# Fitting a minibinder to an NTF2-family protein

How can a helix cover an oily patch while satisfying the charges around it? That is the problem posed by this nuclear transport factor 2 family protein from Mangrovimonas, whose site mixes aromatic and aliphatic side chains with acidic and basic ones. Every structure and binding verdict here comes from computation rather than experiment.

Target sequence, possibly a single domain: MSSKEFVKNYYKTDFIYILAHFNDFFHPDCLLHWNSSKGFHSLDHQGIFDFIKRLNAAFPELRTEISHVLQEDNYVTTRYTVYVTTVENDDEETALAHYISIWELKDGKLFKGFEISQLADDDALAANSFSQIKV

Starting minibinder, 94 residues: MSERERRRVRELRELLEEKERKLEELREEVEELKDEELYRRFKRAASRLRKKLFEYGILSSVRGSEIRELKEEIDEALREFEEILREYERRRRR

Here is the predicted structure of the unmutated complex.
């Protein structure tokens, strides 16, 4: 499986499966550098596991919509939007955040991530936002 | 972590807990509503608030201005919901 296909498969895999098989996806020495709208986060192996666990617990449904997956050497860049439902509105998906992530793979696993995200809202969706731009 | 940062984290956690309790109270009241338009408006606004609570809850470092901004956004949304509920109650009395 190419690095590109591995990363695409990771984003298509539901969180329950990822959490149960976490070491099949993430290198034990992995580190994610994440610049969000609300600040910078540095998450190691346990930190990434805990974050995914919190996402899975917080939203009834979560889906990643990928527009681009690009590979150079062992680096994979993805452009995507994360959509969620909430307990308060479980029949309507809305965007949580828009992302560009770069993952360096090592030993066939996610090793170093460099990620930026922007929080989404309803006004941005109506204004031809990141996820609505035709690519 | 400095004591200033630790105090801010505690302040954020307390704010999030308070607003989550209020959100649950409003949710219970909305479940008793039979006005589909008001219910739809509440669901969408509550969903936006839920996402903000999650986003702020994952912050490991927070500035006082961010806490104040979040509080203001939550309080405004709550006031809007309370006005919706008051209007509904007035209409039911007629």
């Amino acid at each position: 499986m190419s690095s590109k296909e591995f990363v695409k498969n990771y984003y298509k895999t539901d969180f329950i499966y990822i959490l149960a098989h976490f070491n099949d996806f993430f290198h034990p020495d992995c580190l994610l550098h994440w610049n969000s709208s609300k600040g910078f986060h540095s998450l190691d192996h346990q930190g990434i596991f805990d974050f995914i666990k919190r996402l899975n617990a917080a939203f009834p449904e979560l889906r990643t919509e990928i527009s681009h997956v690009l590979q150079e050497d062992n680096y994979v860049t993805t452009r995507y939007t994360v959509y969620v439902t909430t307990v308060e509105n479980d029949d309507e998906e809305t965007a949580l955040a828009h992302y560009i992530s770069i993952w360096e793979l090592k030993d066939g696993k996610l090793f170093k991530g460099f990620e930026i995200s922007q929080l989404a809202d309803d006004d941005a969706l109506a204004a031809n936002s990141f996820s609505q731009i035709k690519v | 972590m400095s004591e200033r940062e630790r105090r801010r984290v505690r302040e954020l956690r307390e704010l999030l807990e308070e607003k989550e309790r209020k959100l649950e109270e409003l949710r219970e009241e909305v479940e008793e509503l039979k006005d589909e338009e008001l219910y739809r408006r509440f669901k969408r606004a509550a969903s936006r608030l839920r996402k903000k609570l999650f986003e702020y809850g994952i912050l490991s470092s927070v500035r006082g201005s961010e806490i104040r901004e979040l509080k203001e956004e939550i309080d405004e949304a709550l006031r809007e919901f309370e006005e919706i509920l008051r209007e509904y109650e007035r209409r039911r009395r007629r």

The binder initially engages mainly through helix 2. Its Phe54 and Ile58 meet the target's hydrophobic patch, while Lys43, Arg44 and Arg50 pair with an acidic target loop. Each variant is made from, and compared with, the best design so far, called the incumbent.

## 1. K51R and Y56R

What happens with two new arginines in helix 2? The pair is predicted to be severely damaging.

Binder Lys51 lies along target Phe59, Val84 and Leu96, hydrogen bonding to Thr94 and the Ala95 backbone, while binder Tyr56 hydrogen bonds to target Lys38. The variant has no reliable pose. A broad guanidinium may fit lysine's niche poorly, or Arg56 may repel Lys38.

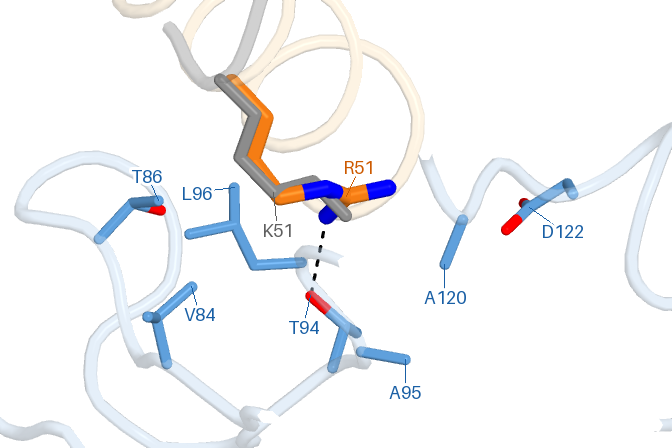
K51R near target Val84, Thr94, Ala95 and Leu96, with the old side chain gray, the new one orange and target residues blue. Only one of the repeated predictions is pictured each time, with dashes for its possible hydrogen bonds; the description keeps to bonds found in a majority of the models.

## 2. K43Y

Can tyrosine stand in for this helix 2 lysine? The replacement is predicted to be deleterious.

Binder Lys43 touches target Glu88 and Asn89 and forms a salt bridge with Asp91. Tyrosine keeps only the Glu88 contact. A slender, flexible cation probably suits this acidic loop better than a neutral ring.

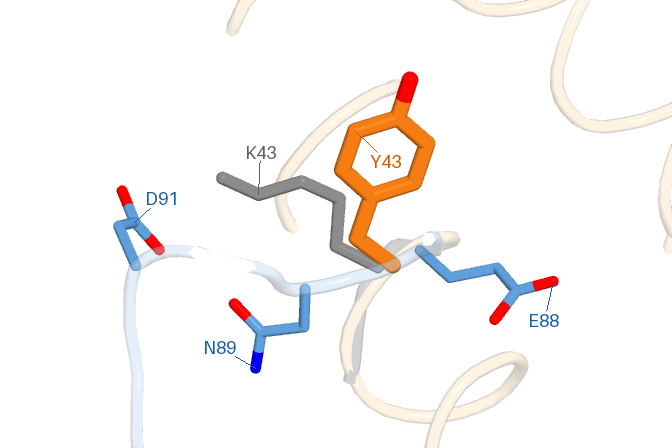
K43Y beside target Glu88, Asn89 and Asp91.

## 3. K43R and R50E

How does helix 2 take a lysine-to-arginine exchange plus a charge reversal? Together they are predicted to be highly deleterious.

The incumbent pairs Lys43 with target Asp91 and Arg50 with target Glu88, but the variant cannot be placed with confidence. Glu50 would plausibly repel Glu88, although Arg43 may share the blame.

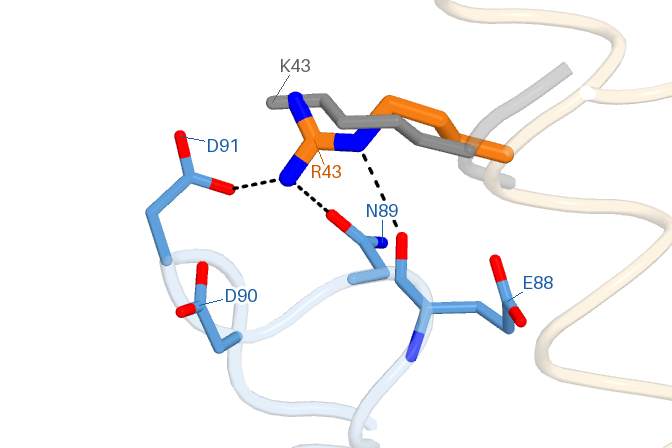
K43R near target Glu88, Asn89, Asp90 and Asp91.

## 4. L23R and S47R

What about an arginine in each of helices 1 and 2? This variant is predicted to be very damaging.

Binder Leu23 rests against target Glu88, and binder Ser47 hydrogen bonds to target Thr86. No dependable pose remains. Positive charge seems apt near an acidic loop, but arginine may be too large for serine's space; neither replacement is tested alone.

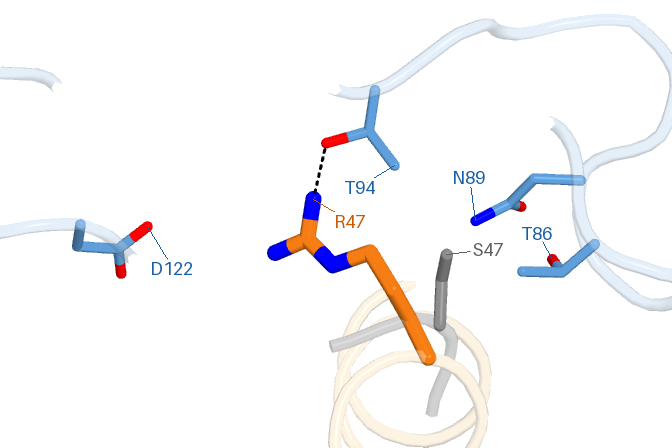
S47R near target Thr86, Asn89, Thr94 and Asp122.

## 5. R50Y

Does an aromatic ring suit position 50 in helix 2? It is predicted to be strongly deleterious.

Binder Arg50 lies against target Thr86 and forms a salt bridge with Glu88. With tyrosine, the model finds no convincing arrangement. Both this variant and the one carrying Glu50 remove the positive charge, suggesting that the ion pair helps anchor the helix.

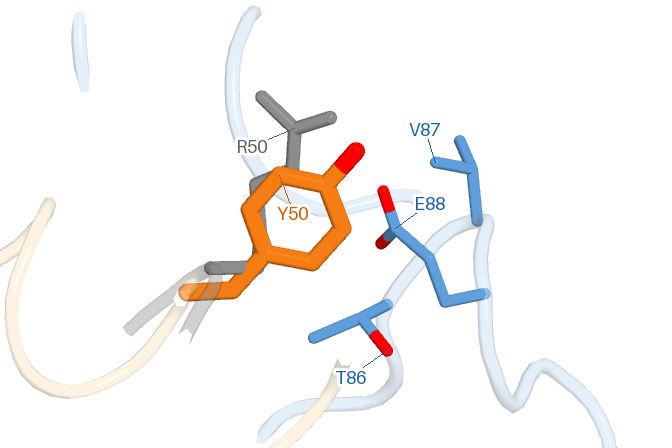
R50Y near target Thr86, Val87 and Glu88, with the variant laid onto the earlier design's pose.

## 6. L53I and S60P

What follows from isoleucine in helix 2 and proline in the loop after it? The combination is predicted to be advantageous and becomes the incumbent.

Binder position 53 has no lasting target contact before or after. Ser60 has none either, but Pro60 settles against target Gly39, Phe40 and His41, while binder Phe54 loses touch with target Phe51. Proline may add nonpolar surface and stiffen the loop, though Ile53 could contribute indirectly.

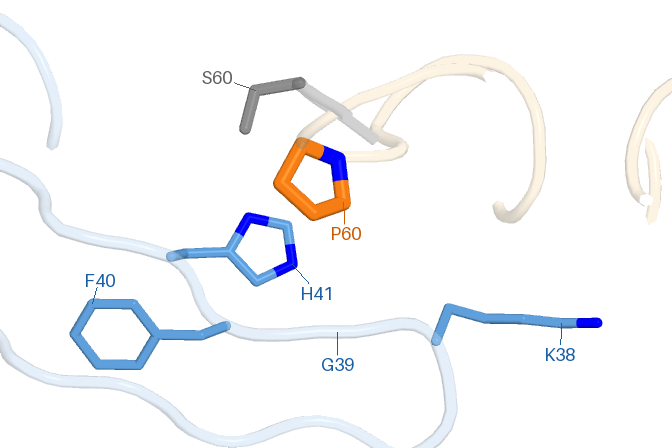
S60P beside target Lys38, Gly39, Phe40 and His41.

## 7. L59Q

Does a polar side chain in that binder loop matter? Glutamine is predicted to be neutral, so the incumbent stays.

Like Leu59, Gln59 leans on target Lys38, and elsewhere binder Arg48 gains a salt bridge with target Asp122. The Lys38 contact apparently does not require a wholly nonpolar partner.

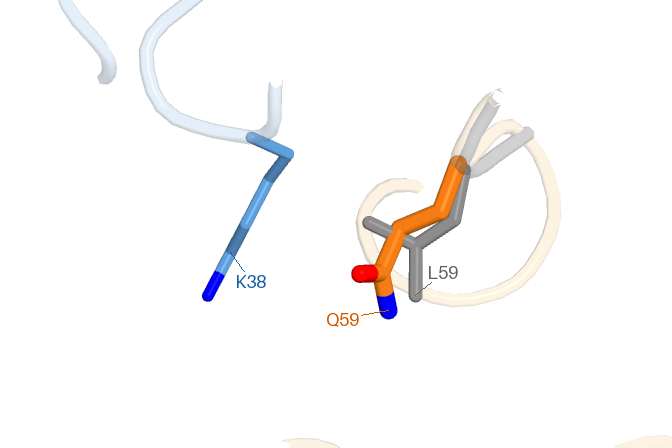
L59Q beside target Lys38.

## 8. E24D, R27H and E55V

How do two replacements in helix 1 and one in helix 2 fare? They are predicted to be beneficial, and all are carried forward.

Binder Glu55 touches target Leu119; Val55 retains that contact and adds Lys38. Valine plausibly suits leucine and lysine's hydrocarbon stem better than a carboxylate does. Binder position 27 stays clear of the target, while Asp24, unlike Glu24, brings like charge near target Glu88. The gain belongs to the set and may come despite that repulsion.

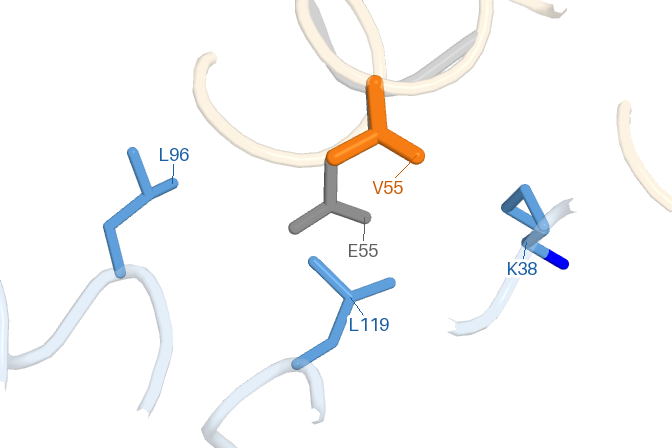
E55V near target Lys38, Leu96 and Leu119.

## 9. A46I, L59R and E69P

What if helix 2, the loop and helix 3 change together? The result is predicted to be damaging.

Binder position 46 still touches target Glu88, position 59 still touches target Lys38, and position 69 makes no stable contact either way. Binder Leu23 loses Glu88. Crowding by isoleucine, repulsion between Arg59 and Lys38, or proline's disruption of a helix could each be responsible.

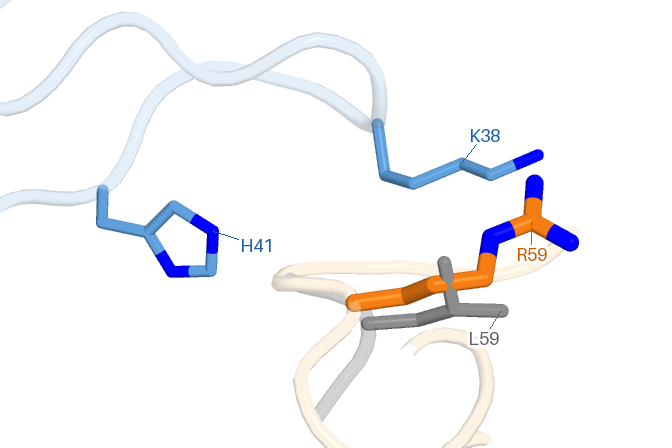
L59R near target Lys38 and His41.

## 10. A46N

Is asparagine a match for this helix 2 alanine? The replacement is predicted to be deleterious.

Binder Ala46 sits against target Glu88, whereas Asn46 makes no consistent contact. The pose shifts: binder Leu16 and Glu20 reach target Arg54, while Leu23 leaves Glu88 and Lys43 leaves Asn89. A compact methyl group may let the helix seat more closely.

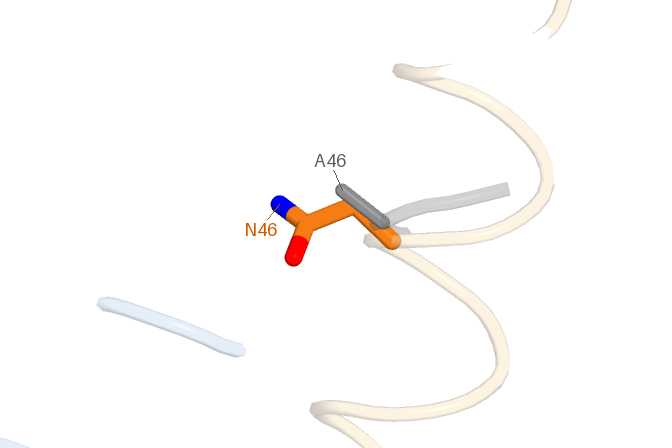
A46N, with the old binder laid onto the new pose and no target residue close enough to draw.

## 11. A46S and G64E

What does serine at that position do alongside glutamate in helix 3? This pairing is predicted to be severely deleterious.

Binder Ser46 keeps alanine's contact with target Glu88 and adds a hydrogen bond, while position 64 stays off the target. Binder Leu59 gains target Trp34 and His41, but Leu23 loses Glu88 and Arg50 loses Thr86. These exchanges do not readily explain so large a decline, and an added hydrogen bond guarantees nothing.

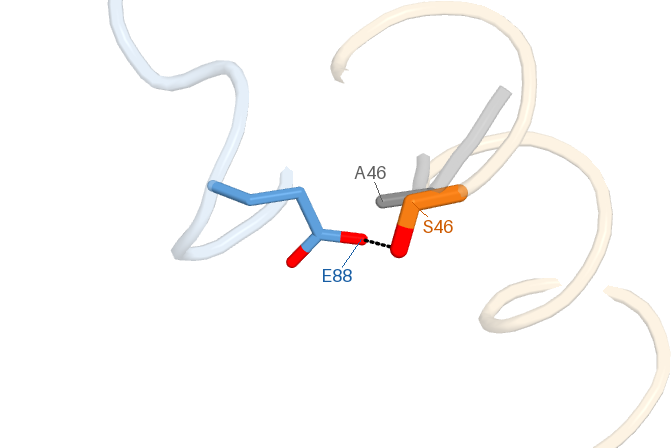
A46S beside target Glu88.

## 12. Y56L

Can leucine take over from tyrosine late in helix 2? Doing so is predicted to be damaging.

In this incumbent, binder Tyr56 only grazes target Lys38, and Leu56 makes no steady contact. The binder also loses Lys43's salt bridge to target Asp91 and Pro60's contact with target Phe40. Tyrosine may help position the binder more than its light touch suggests.

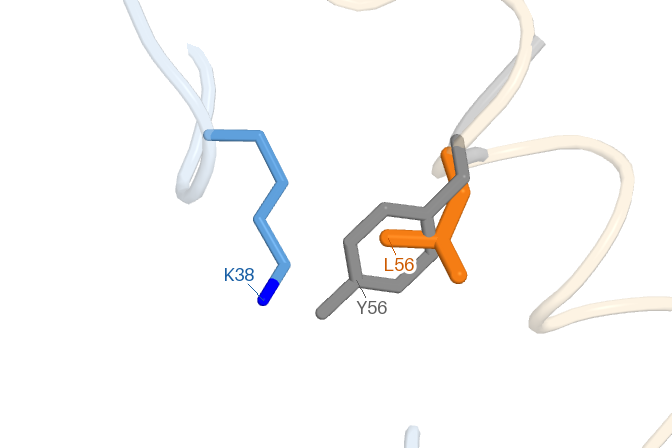
Y56L near target Lys38.

## 13. K19A

What comes of trimming a helix 1 lysine to alanine? The replacement is predicted to be strongly advantageous, giving a new incumbent.

Neither Lys19 nor Ala19 of the binder holds a contact with the target, so the interface does not explain the gain. Alanine's preference for helices might help the fold, but that is conjecture.

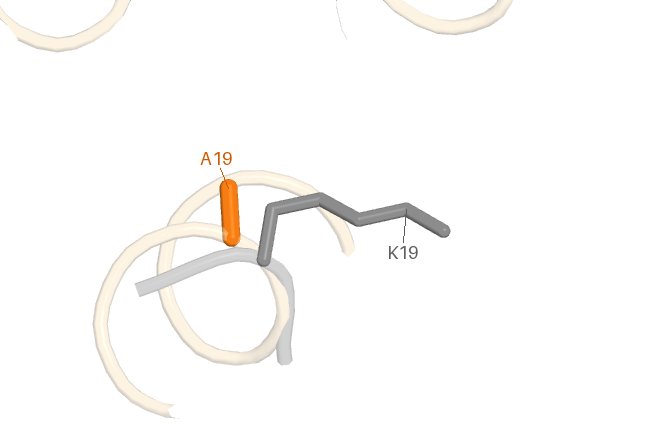
K19A, with no target residue close enough to draw.

## 14. R44I, K52R and E69L

How does the binder respond to two replacements in helix 2 and one in helix 3? They are predicted to be highly damaging.

The incumbent's Arg44, Lys52 and Glu69 form salt bridges with target Glu92, Asp121 and Lys38, respectively. Ile44 merely brushes target Val87 and Glu88, while Arg52 and Leu69 hold no contact. The pose moves, and binder Lys43 loses target Asp91. Stripping these ion pairs probably loosens the register, though no single replacement can be blamed.

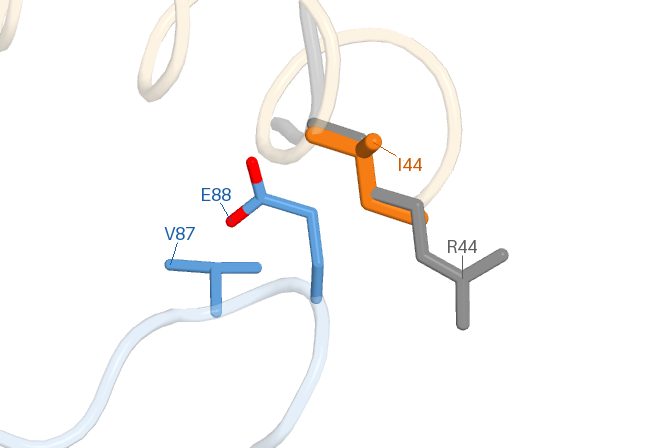
R44I near target Val87 and Glu88, with the old binder laid onto the new pose.

## 15. R44Y and P60R

What about tyrosine in helix 2 with arginine in the loop? The variant is predicted to be deleterious.

Binder Tyr44 trades arginine's salt bridge with target Glu92 for a hydrogen bond and packing. Arg60 gives up proline's contacts along target Lys38 through His41. Either loss could outweigh the new contacts that binder Tyr39 and Phe42 make with target Glu88.

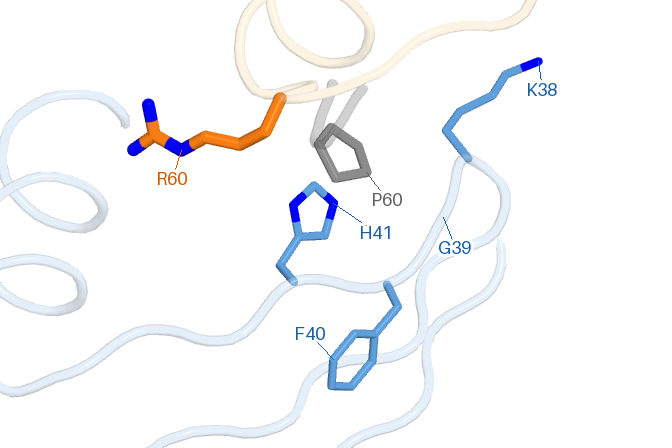
P60R near target Lys38, Gly39, Phe40 and His41.

## 16. R48K and G57S

Do two modest replacements in helix 2 make a difference? They are predicted to be tolerated without clear gain, and are not carried forward.

Binder Arg48 skims target Asp121, whereas Lys48 pairs with Asp122. Binder Ser57 preserves glycine's backbone hydrogen bond to target Arg54, which needs no particular side chain. Binder Lys43 gives up target Asp91 and touches Glu88, so the gains and losses may cancel.

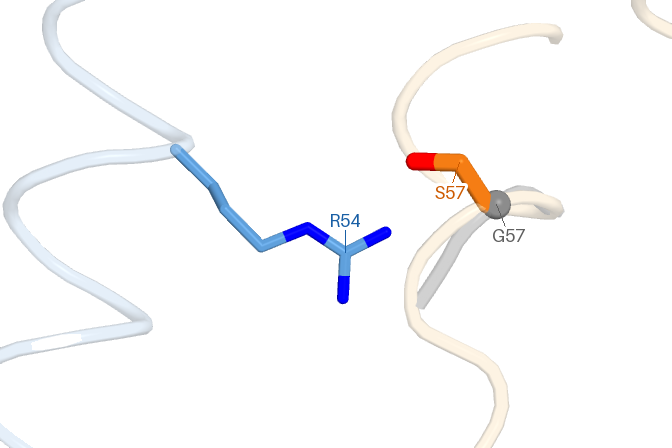
G57S beside target Arg54.

## 17. K43R

How does arginine at helix 2 position 43 fare by itself? It is predicted to be severely damaging.

Binder Lys43 touches target Asn89 and pairs with Asp91; Arg43 only brushes the target's Pro60 and Val87. The binder shifts, forming helix 1 salt bridges with target Lys53 and Arg54, but Arg44 loses Glu92 and Ala46 loses Glu88. Since the charge is unchanged, lysine's shape appears to matter.

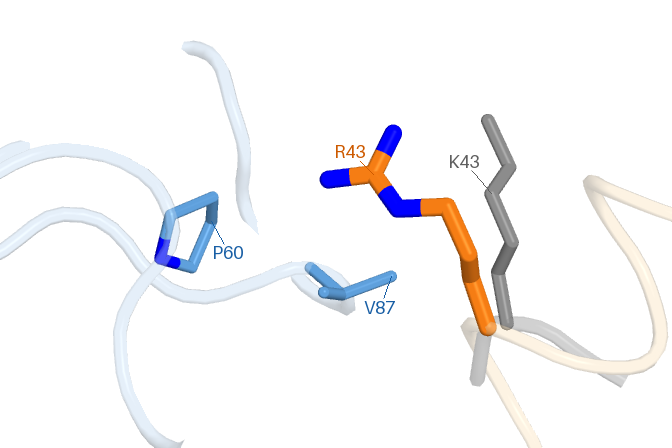
K43R near target Pro60 and Val87, with the old binder laid onto the new pose.

## The resulting design

The overall best is variant 13, carrying K19A, E24D, R27H, L53I, E55V and S60P. It is predicted to be far better than the start, with a confidently modelled interface.

Its sequence: MSERERRRVRELRELLEEAERKLDELHEEVEELKDEELYRRFKRAASRLRKKIFVYGILPSVRGSEIRELKEEIDEALREFEEILREYERRRRR

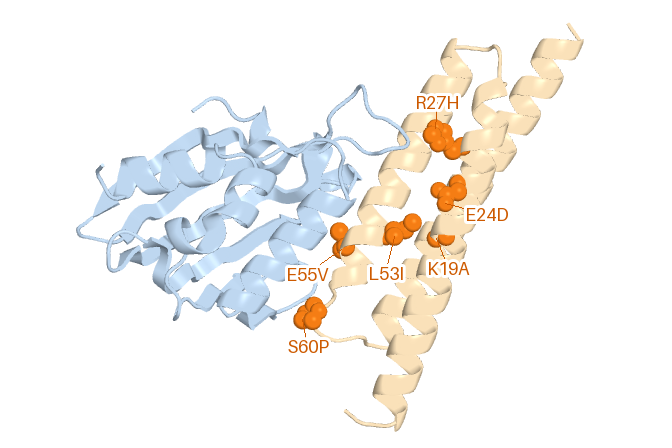
The final complex, with the target pale blue, the binder pale orange and side chains that differ from the start as orange spheres.

## What this target wants

At the acidic target loop, the predictions favor binder Lys43 facing Asp91, Arg50 facing Glu88 and, less directly tested, Arg44 facing Glu92. Small residues fit between them: Ala46 against Glu88 and Ser47 against Thr86.

At the hydrophobic patch, the models retain binder Phe54 against target Phe51, Leu55, Ala58 and Phe59, and Ile58 against Trp34 and Phe51, though neither is varied. Binder Lys51 supplies a hydrocarbon stem for target Val84 and Leu96 and a polar tip for Thr94.

Around target Lys38, the favored design has nonpolar Val55, aromatic Tyr56, compact Pro60 and acidic Glu69, with Lys52 reaching target Asp121. Support for Val55 and Pro60 comes from combined replacements. Binder position 59 accepts glutamine, and Ala19 is favored for reasons the contacts leave open.

The predictions argue against arginine or tyrosine at binder position 43, asparagine at 46, tyrosine at 50 and leucine at 56, and against treating lysine and arginine as interchangeable.